Scientist: The target is the swarming motility protein YbiA from Caballeronia, with this sequence: MRRVGNFTLFFGAEDAFSNWHPCRFSYHDVDFVSVEQFMMFSKAKLFGDEDIAQAVLATHLPKEQKALGRKVKGFDLETWKAKRESIVYVGCREKFAQHPGLRTLLLATAPTELVEASPYDTIWGVGLGEHHPDITDKSKWRGQNLLGKALMKVRDTLSTRSLS

The starting design is an 82-residue minibinder: QELSEEELDEEADKEFEELRNSPAFKQYDEEEQNEFLEIYYEARKILFKNPELKAKVLDFLEKGKRKEAMEVLDEIIKKEKQ

Co-folded model of the target and the binder:
């Protein structure tokens, strides 16, 4: 990740803030190897596709999990749009809450705006790479930065939460 | 004519921007667009250098055959990595 002015930029599976970063966590007695696996499992469950839900758990590769997510039967875009931000928030919250080192790293990014500097992802990222000259000009962003927004919400949640 | 690596990057990125703003691409929903952009971005330099392959991919996309277009892109990327 890289700080530029009031922004913290991240992209790629090697970055701890990426949904593709390998990080084991549990939610409701199900174990996950990444937020991507959690998202695609949750997408399959949302639409009642149990075969895809199990196939997502059976692979550790984010590319395969994402490809399985494209095959979810009964998919409805408006339903997914209504749920995807809360789903990714929960996955990220559990990831960062269950790993004290990652929690510390996330809290240390305050007060910067977190930006998924993806050159192509216009939903979760900004559609611009981290070295793009317009990366710090929000009027030029090509994407919604929903992952960055989710991570900032998690950062706020965890900054007010006592470790017991 | 042969471009430098920097010139190739600039031209391929310019074409990528033209694609995501095109009417043929915007016929798809945002999830379909995002999935396609991911794989197209990876192949963008290869497609710029190979206008016949680019035309094949765009023809599938225009005809509503996004899955077929993505399969062509996957094959292109797979060959390049070998």
């Amino acid at each position: 990740m890289r700080r530029v002015g009031n922004f913290t930029l991240f992209f790629g599976a090697e970055d701890a803030f990426s949904n593709w970063h390998p990080c084991r966590f549990s939610y409701h007695d199900v174990d996950f190897v990444s937020v991507e696996q959690f998202m695609m499992f949750s997408k399959a469950k949302l639409f009642g596709d149990e075969d895809i839900a199990q196939a997502v758990l059976a692979t550790h590769l984010p590319k395969e999990q994402k490809a399985l997510g494209r095959k979810v039967k009964g998919f409805d875009l408006e339903t997914w749009k209504a749920k995807r931000e809360s789903i990714v928030y929960v996955g990220c919250r559990e990831k960062f809450a269950q790993h004290p080192g990652l929690r510390t790293l996330l809290l240390a990014t305050a007060p910067t705006e977190l930006v998924e500097a993806s050159p192509y992802d216009t939903i979760w990222g900004v559609g611009l790479g981290e070295h793009h000259p317009d990366i710090t000009d929000k009027s030029k962003w090509r994407g919604q930065n929903l992952l960055g927004k989710a991570l900032m919400k998690v950062r706020d949640t965890l900054s007010t939460r006592s470790l017991s | 004519q042969e471009l430098s690596e920097e010139e190739l990057d600039e031209e391929a990125d310019k074409e990528f921007e033209e694609l995501r703003n095109s009417p043929a691409f915007k016929q798809y929903d945002e999830e379909e667009q995002n999935e396609f952009l991911e794989i197209y971005y990876e192949a963008r330099k290869i497609l710029f250098k190979n206008p016949e392959l680019k035309a094949k991919v765009l023809d599938f996309l225009e005809k509503g055959k996004r899955k077929e277009a993505m399969e062509v892109l996957d094959e292109i990327i797979k060959k390049e990595k070998q």

How does it sit on the target?

Colleague: Every structure and outcome here is computed, and none of these binders has been made or assayed. Binder helix 2 lies along the target loop from P119 to I123 and reaches target K66, R70, W80 and R84. Helix 1 meets target Y120 and R142.

Scientist: What happens with the binder mutations E30W and L37V?

Colleague: The mutant comes out far behind in the prediction. In helix 2, E30 forms a salt bridge with target R84 and rests against target K81 and I123, while L37 only grazes the loop. The mutant has no reliable placement, so its contacts are unknown, and neither mutation can be singled out. The starting design remains the current lead.

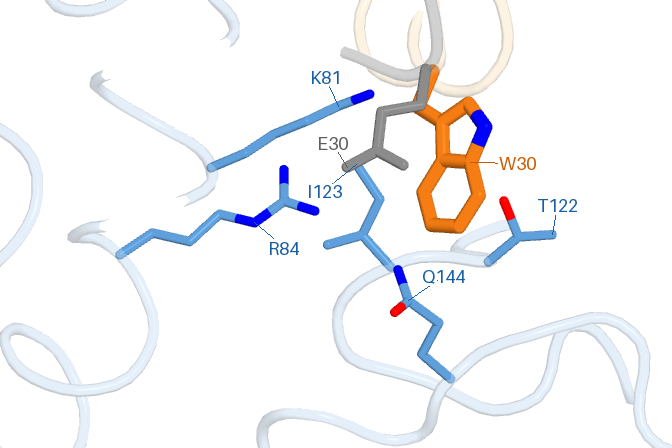
E30W near target K81, R84 and I123, with the old side chain gray, the new one orange and target residues blue. Each close-up shows one of several predicted models, with close polar atoms joined by dashes; a bond that most other predictions lack is treated as absent in the text.

Scientist: What about S4D with Y41E?

Colleague: Predicted binding is reduced. Binder position 4, in a loop, makes no lasting contact either way. Y41, in helix 2, lies against target P119 and Y120, whereas glutamate touches only Y120. An aromatic ring plausibly suits that proline and tyrosine better than a carboxylate, though S4D may contribute.

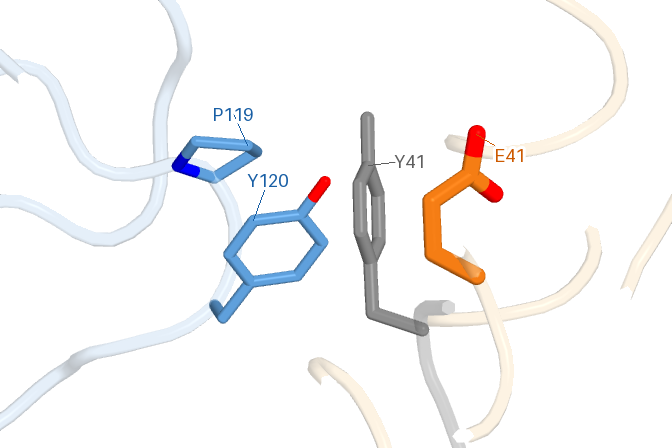
Y41E beside target P119 and Y120.

Scientist: And E30R with N34S?

Colleague: That mutant underperforms badly in silico. Arginine touches target T122 and I123 but forfeits the salt bridge to target R84. Further along helix 2, serine keeps N34's hydrogen bonding to target T122 but loses target D121 and I123. The charge reversal, the shorter reach or both could be responsible.

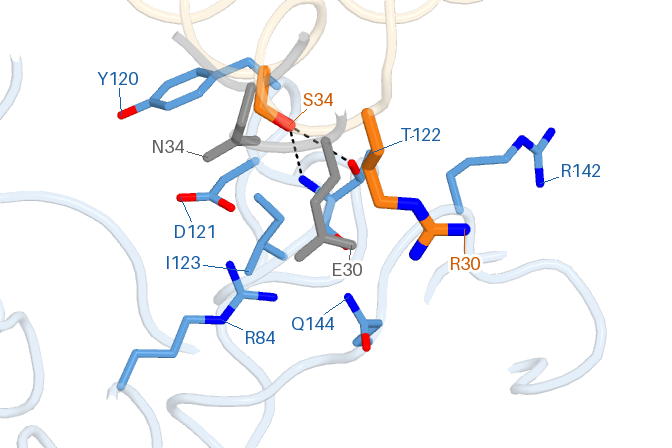
N34S and E30R with target R84, D121, T122 and I123.

Scientist: How does Y41M fare by itself?

Colleague: Predicted binding is greatly reduced. Where tyrosine rests on target P119 and Y120, the methionine mutant yields no dependable arrangement. This suggests that a flexible hydrophobic chain cannot stand in for the flat ring.

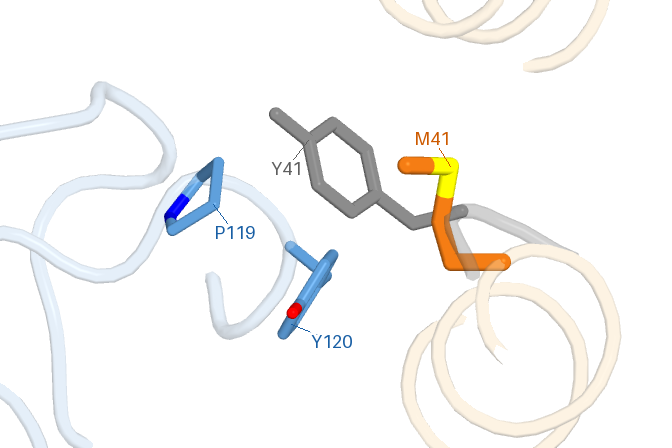
Y41M next to target P119 and Y120.

Scientist: And Y41K?

Colleague: It also falls far behind in the prediction, with no trustworthy placement to show what becomes of the packing against target P119 and Y120. Acidic, nonpolar and basic replacements all lack the ring, which seems the likeliest common cause.

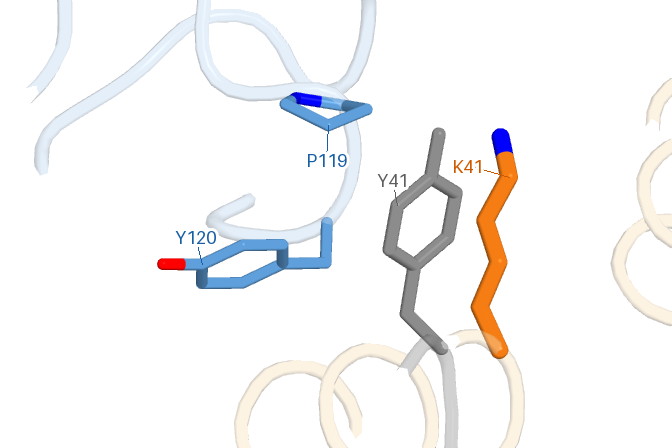
Y41K laid onto the earlier design's pose, by target P119 and Y120.

Scientist: What does E38D do?

Colleague: It underperforms in silico. E38, in helix 2, pairs with the positive charges of target K66 and R70 and leans on target K66 and Y120. Aspartate keeps those salt bridges and adds a hydrogen bond to Y120, but loses the packing against K66. Binder E31 and N34 also lose some packing, so the shorter side chain may disturb how the helix sits.

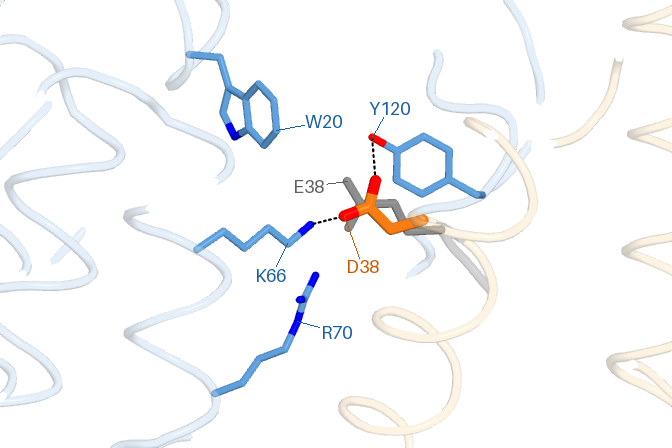
E38D among target W20, K66, R70 and Y120.

Scientist: What about R20T with D29R?

Colleague: Predicted binding is sharply reduced. R20, in helix 1, hydrogen bonds to the backbone of target G127, despite lying near the like charge of target R142. D29, in a loop, touches target L77. The mutant cannot be placed with confidence, so the cause is unresolved.

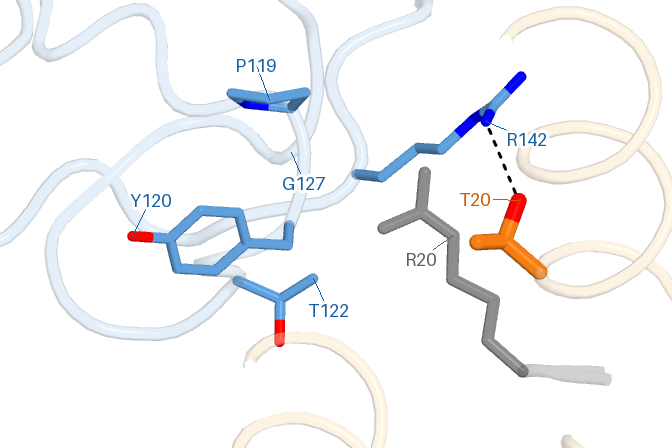
R20T near target Y120, G127 and R142.

Scientist: How does E35Y compare?

Colleague: It comes out ahead in the prediction and becomes the current lead. E35, in helix 2, lies against target R70 without forming a salt bridge, while tyrosine covers both target K66 and R70. A broad ring probably fits their long side chains better. Elsewhere, binder D13 gains target H132 and R142, while binder R20 releases target G127 and binder E30 loses its salt bridge to target R84.

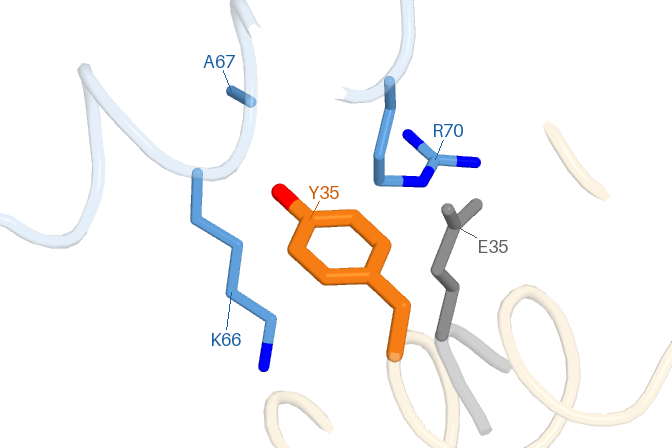
E35Y with target K66, A67 and R70.

Scientist: With Y35 carried forward, what does E38Q do?

Colleague: Predicted binding is reduced. In the current lead, E38 nestles against target W20 and Y120 and forms a salt bridge with target K66. Glutamine keeps Y120, loses W20 and offers K66 a neutral hydrogen bond. Since its size is nearly the same, the charge appears to matter.

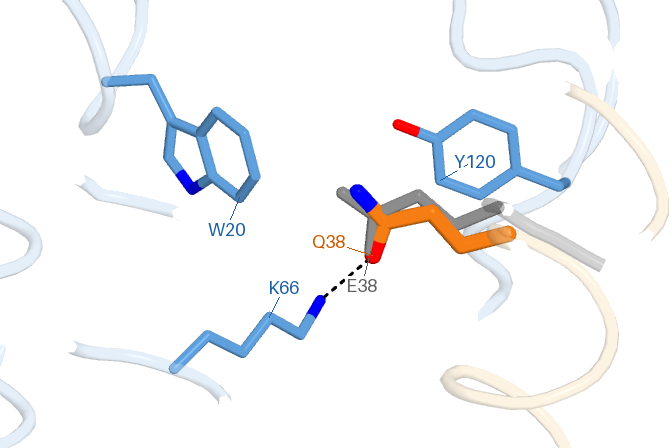
E38Q beside target W20, K66 and Y120.

Scientist: And R20H with E31K?

Colleague: The mutant ends up far behind in the prediction. In the current lead, R20 hydrogen bonds to the backbone of target Y120, and E31 pairs with target K43 and R84 while hydrogen bonding to target W80. Lysine might be repelled there, but the mutant has no reliable placement, and histidine's shorter reach could also matter.

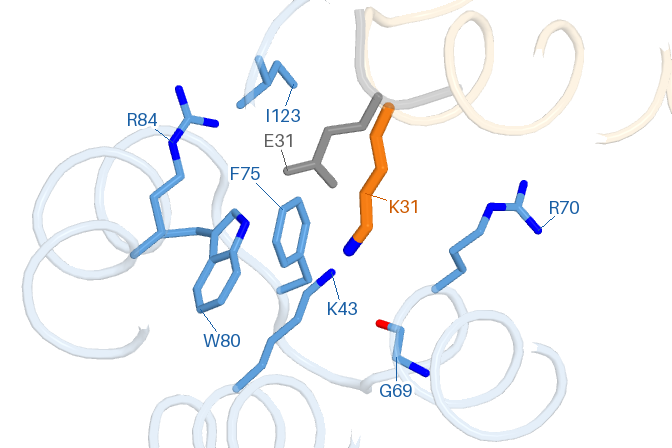
E31K laid onto the earlier design's pose, among target K43, W80, R84 and I123.

Scientist: What happens with E38W?

Colleague: It underperforms the current lead in silico. Tryptophan spreads across target W20, K63, K66 and Y120 but cannot form the salt bridge to K66. Binder D13 also loses its polar bonds to target H132 and R142, as it does with E38Q. Wider packing apparently does not make up for the missing charge.

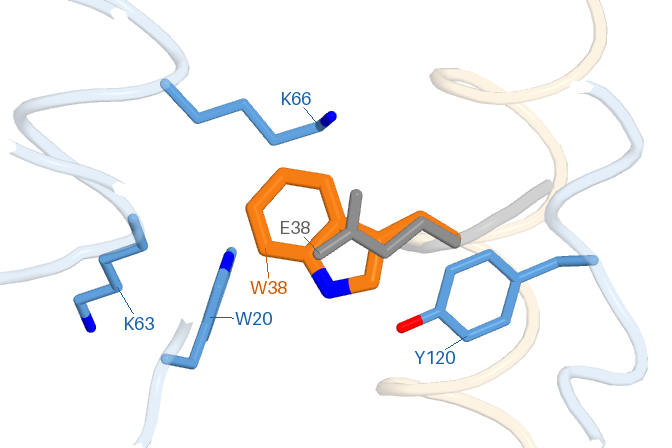
E38W with target W20, K63, K66 and Y120.

Scientist: What about D13A with E17Q?

Colleague: Predicted binding is improved, making this the current lead. Both helix 1 residues give up salt bridges to target R142. Instead, A13 hydrogen bonds to it through the binder backbone, and Q17 lies against it. Nearby, binder D9 gains target G129 and the backbone of target H131, and binder E5 replaces E6 against H131. A smaller, less acidic face may let the helix settle better on this loop, but the credit belongs to the pair.

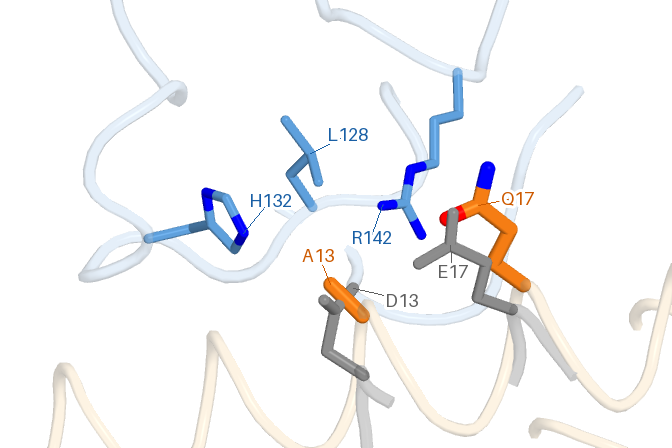
D13A and E17Q near target L128, H132 and R142.

Scientist: On that background, how do R20Y and N34V fare?

Colleague: They underperform by a wide margin in silico. R20 hydrogen bonds to the backbone of target Y120, and N34 to target T122 while touching target D121. Valine's side chain cannot hydrogen bond, and tyrosine differs from arginine in shape. Either might unseat the binder, but there is no dependable arrangement to confirm it.

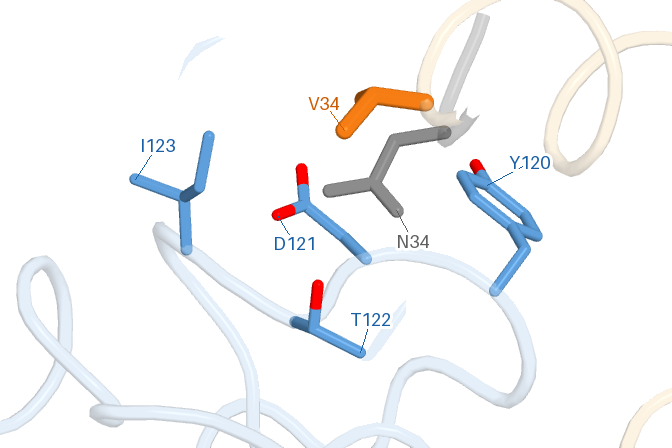
N34V laid onto the earlier design's pose, along target Y120, D121, T122 and I123.

Scientist: And L37Y with E42D?

Colleague: Predicted binding is much reduced. In helix 2, L37 only brushes target Y120, whereas tyrosine presses against it and hydrogen bonds to the backbone of target P119. Shortening E42 removes its salt bridge to target K63, and binder E5 and D9 lose contacts around target H131. The lost charge pair, or added bulk shifting the binder, may outweigh the local gain.

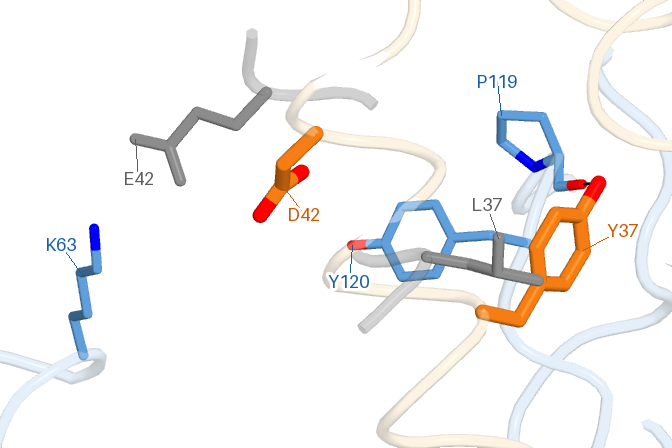
L37Y and E42D with target K63, P119 and Y120.

Scientist: What do F16L and E32R do together?

Colleague: They put the mutant far behind in the prediction. F16, in helix 1, covers target P119 and Y120, but leucine reaches only Y120. E32, in helix 2, has a salt bridge with target R70, whereas arginine finds no steady partner. Both losses are plausible causes, and they cannot be separated here.

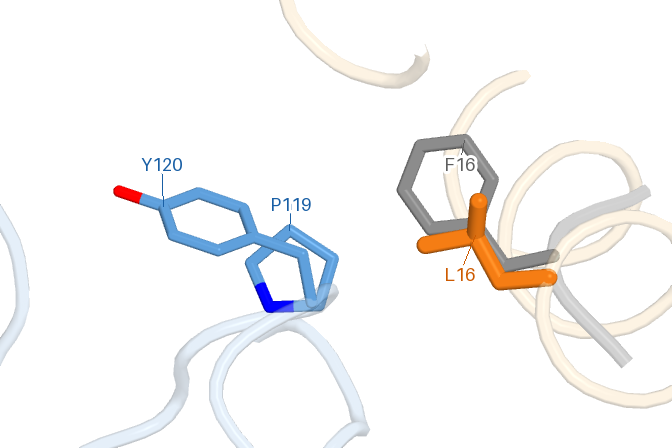
F16L beside target P119 and Y120.

Scientist: What about L37W with E38V?

Colleague: In silico, that mutant underperforms severely. Tryptophan adds bulk where L37 just skims target Y120, and valine removes the carboxylate that pairs with target K66. Crowding and lost charge would fit the other mutants at these positions, though this one's placement is too uncertain to show either.

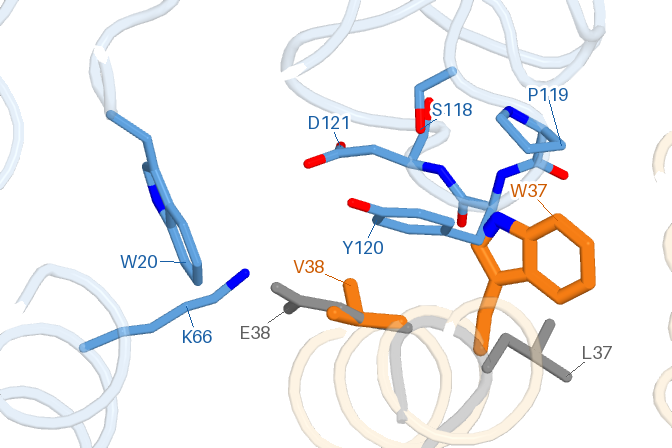
E38V and L37W laid onto the earlier design's pose, near target W20, K66, P119 and Y120.

Scientist: And Q17M?

Colleague: Predicted binding is essentially unchanged, so the current lead keeps Q17. Glutamine and methionine both lie against target R142, suggesting that a neutral side chain of this length serves with or without an amide.

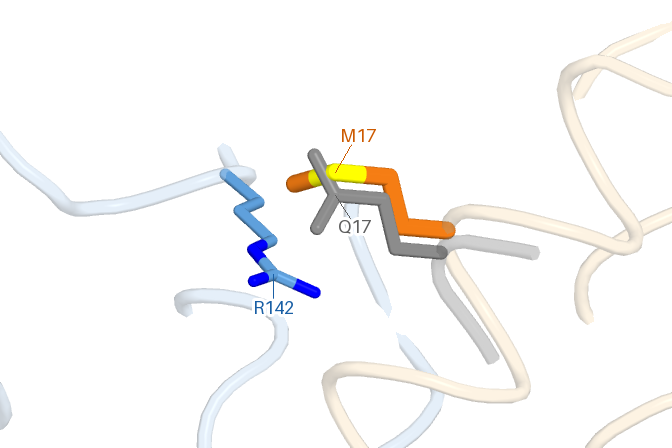
Q17M next to target R142.

Scientist: Which design is best overall?

Colleague: The one carrying D13A, E17Q and E35Y. It comes out far ahead of the start in the prediction, with a confidently modelled interface. Its sequence is: QELSEEELDEEAAKEFQELRNSPAFKQYDEEEQNYFLEIYYEARKILFKNPELKAKVLDFLEKGKRKEAMEVLDEIIKKEKQ

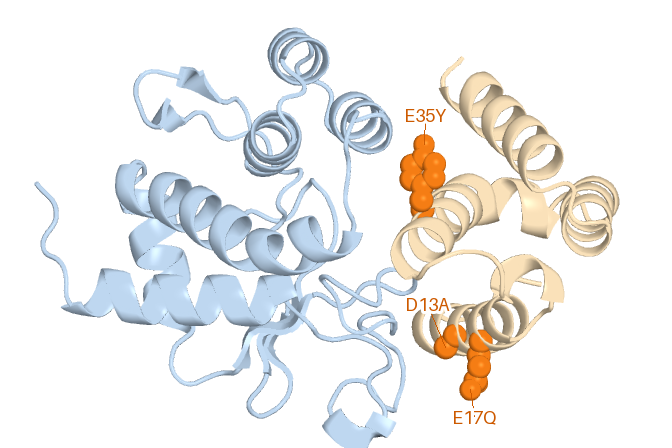
The whole final complex, with the target pale blue, the binder pale orange and the side chains from D13A, E17Q and E35Y as orange spheres.

Scientist: So what does this target want from a binder?

Colleague: The predictions favor aromatic rings against target P119 and Y120, supplied by binder Y41 and, less certainly, F16. They favor another at binder position 35, against target R70. At binder position 38, glutamate beats aspartate, glutamine and tryptophan, probably because it offers target K66 both charge and reach. Facing target R142, they prefer alanine at binder position 13 together with neutral glutamine or methionine at 17.

Paired mutations give more tentative support for keeping binder R20, E30 and N34 as hydrogen bonding partners for the target loop, E31 toward target W80, and E32 and E42 opposite target R70 and K63. The changes to avoid are removing the ring at binder position 41, shortening or neutralizing E38 and, on paired evidence alone, enlarging L37 or putting positive charges at binder positions 30 to 32.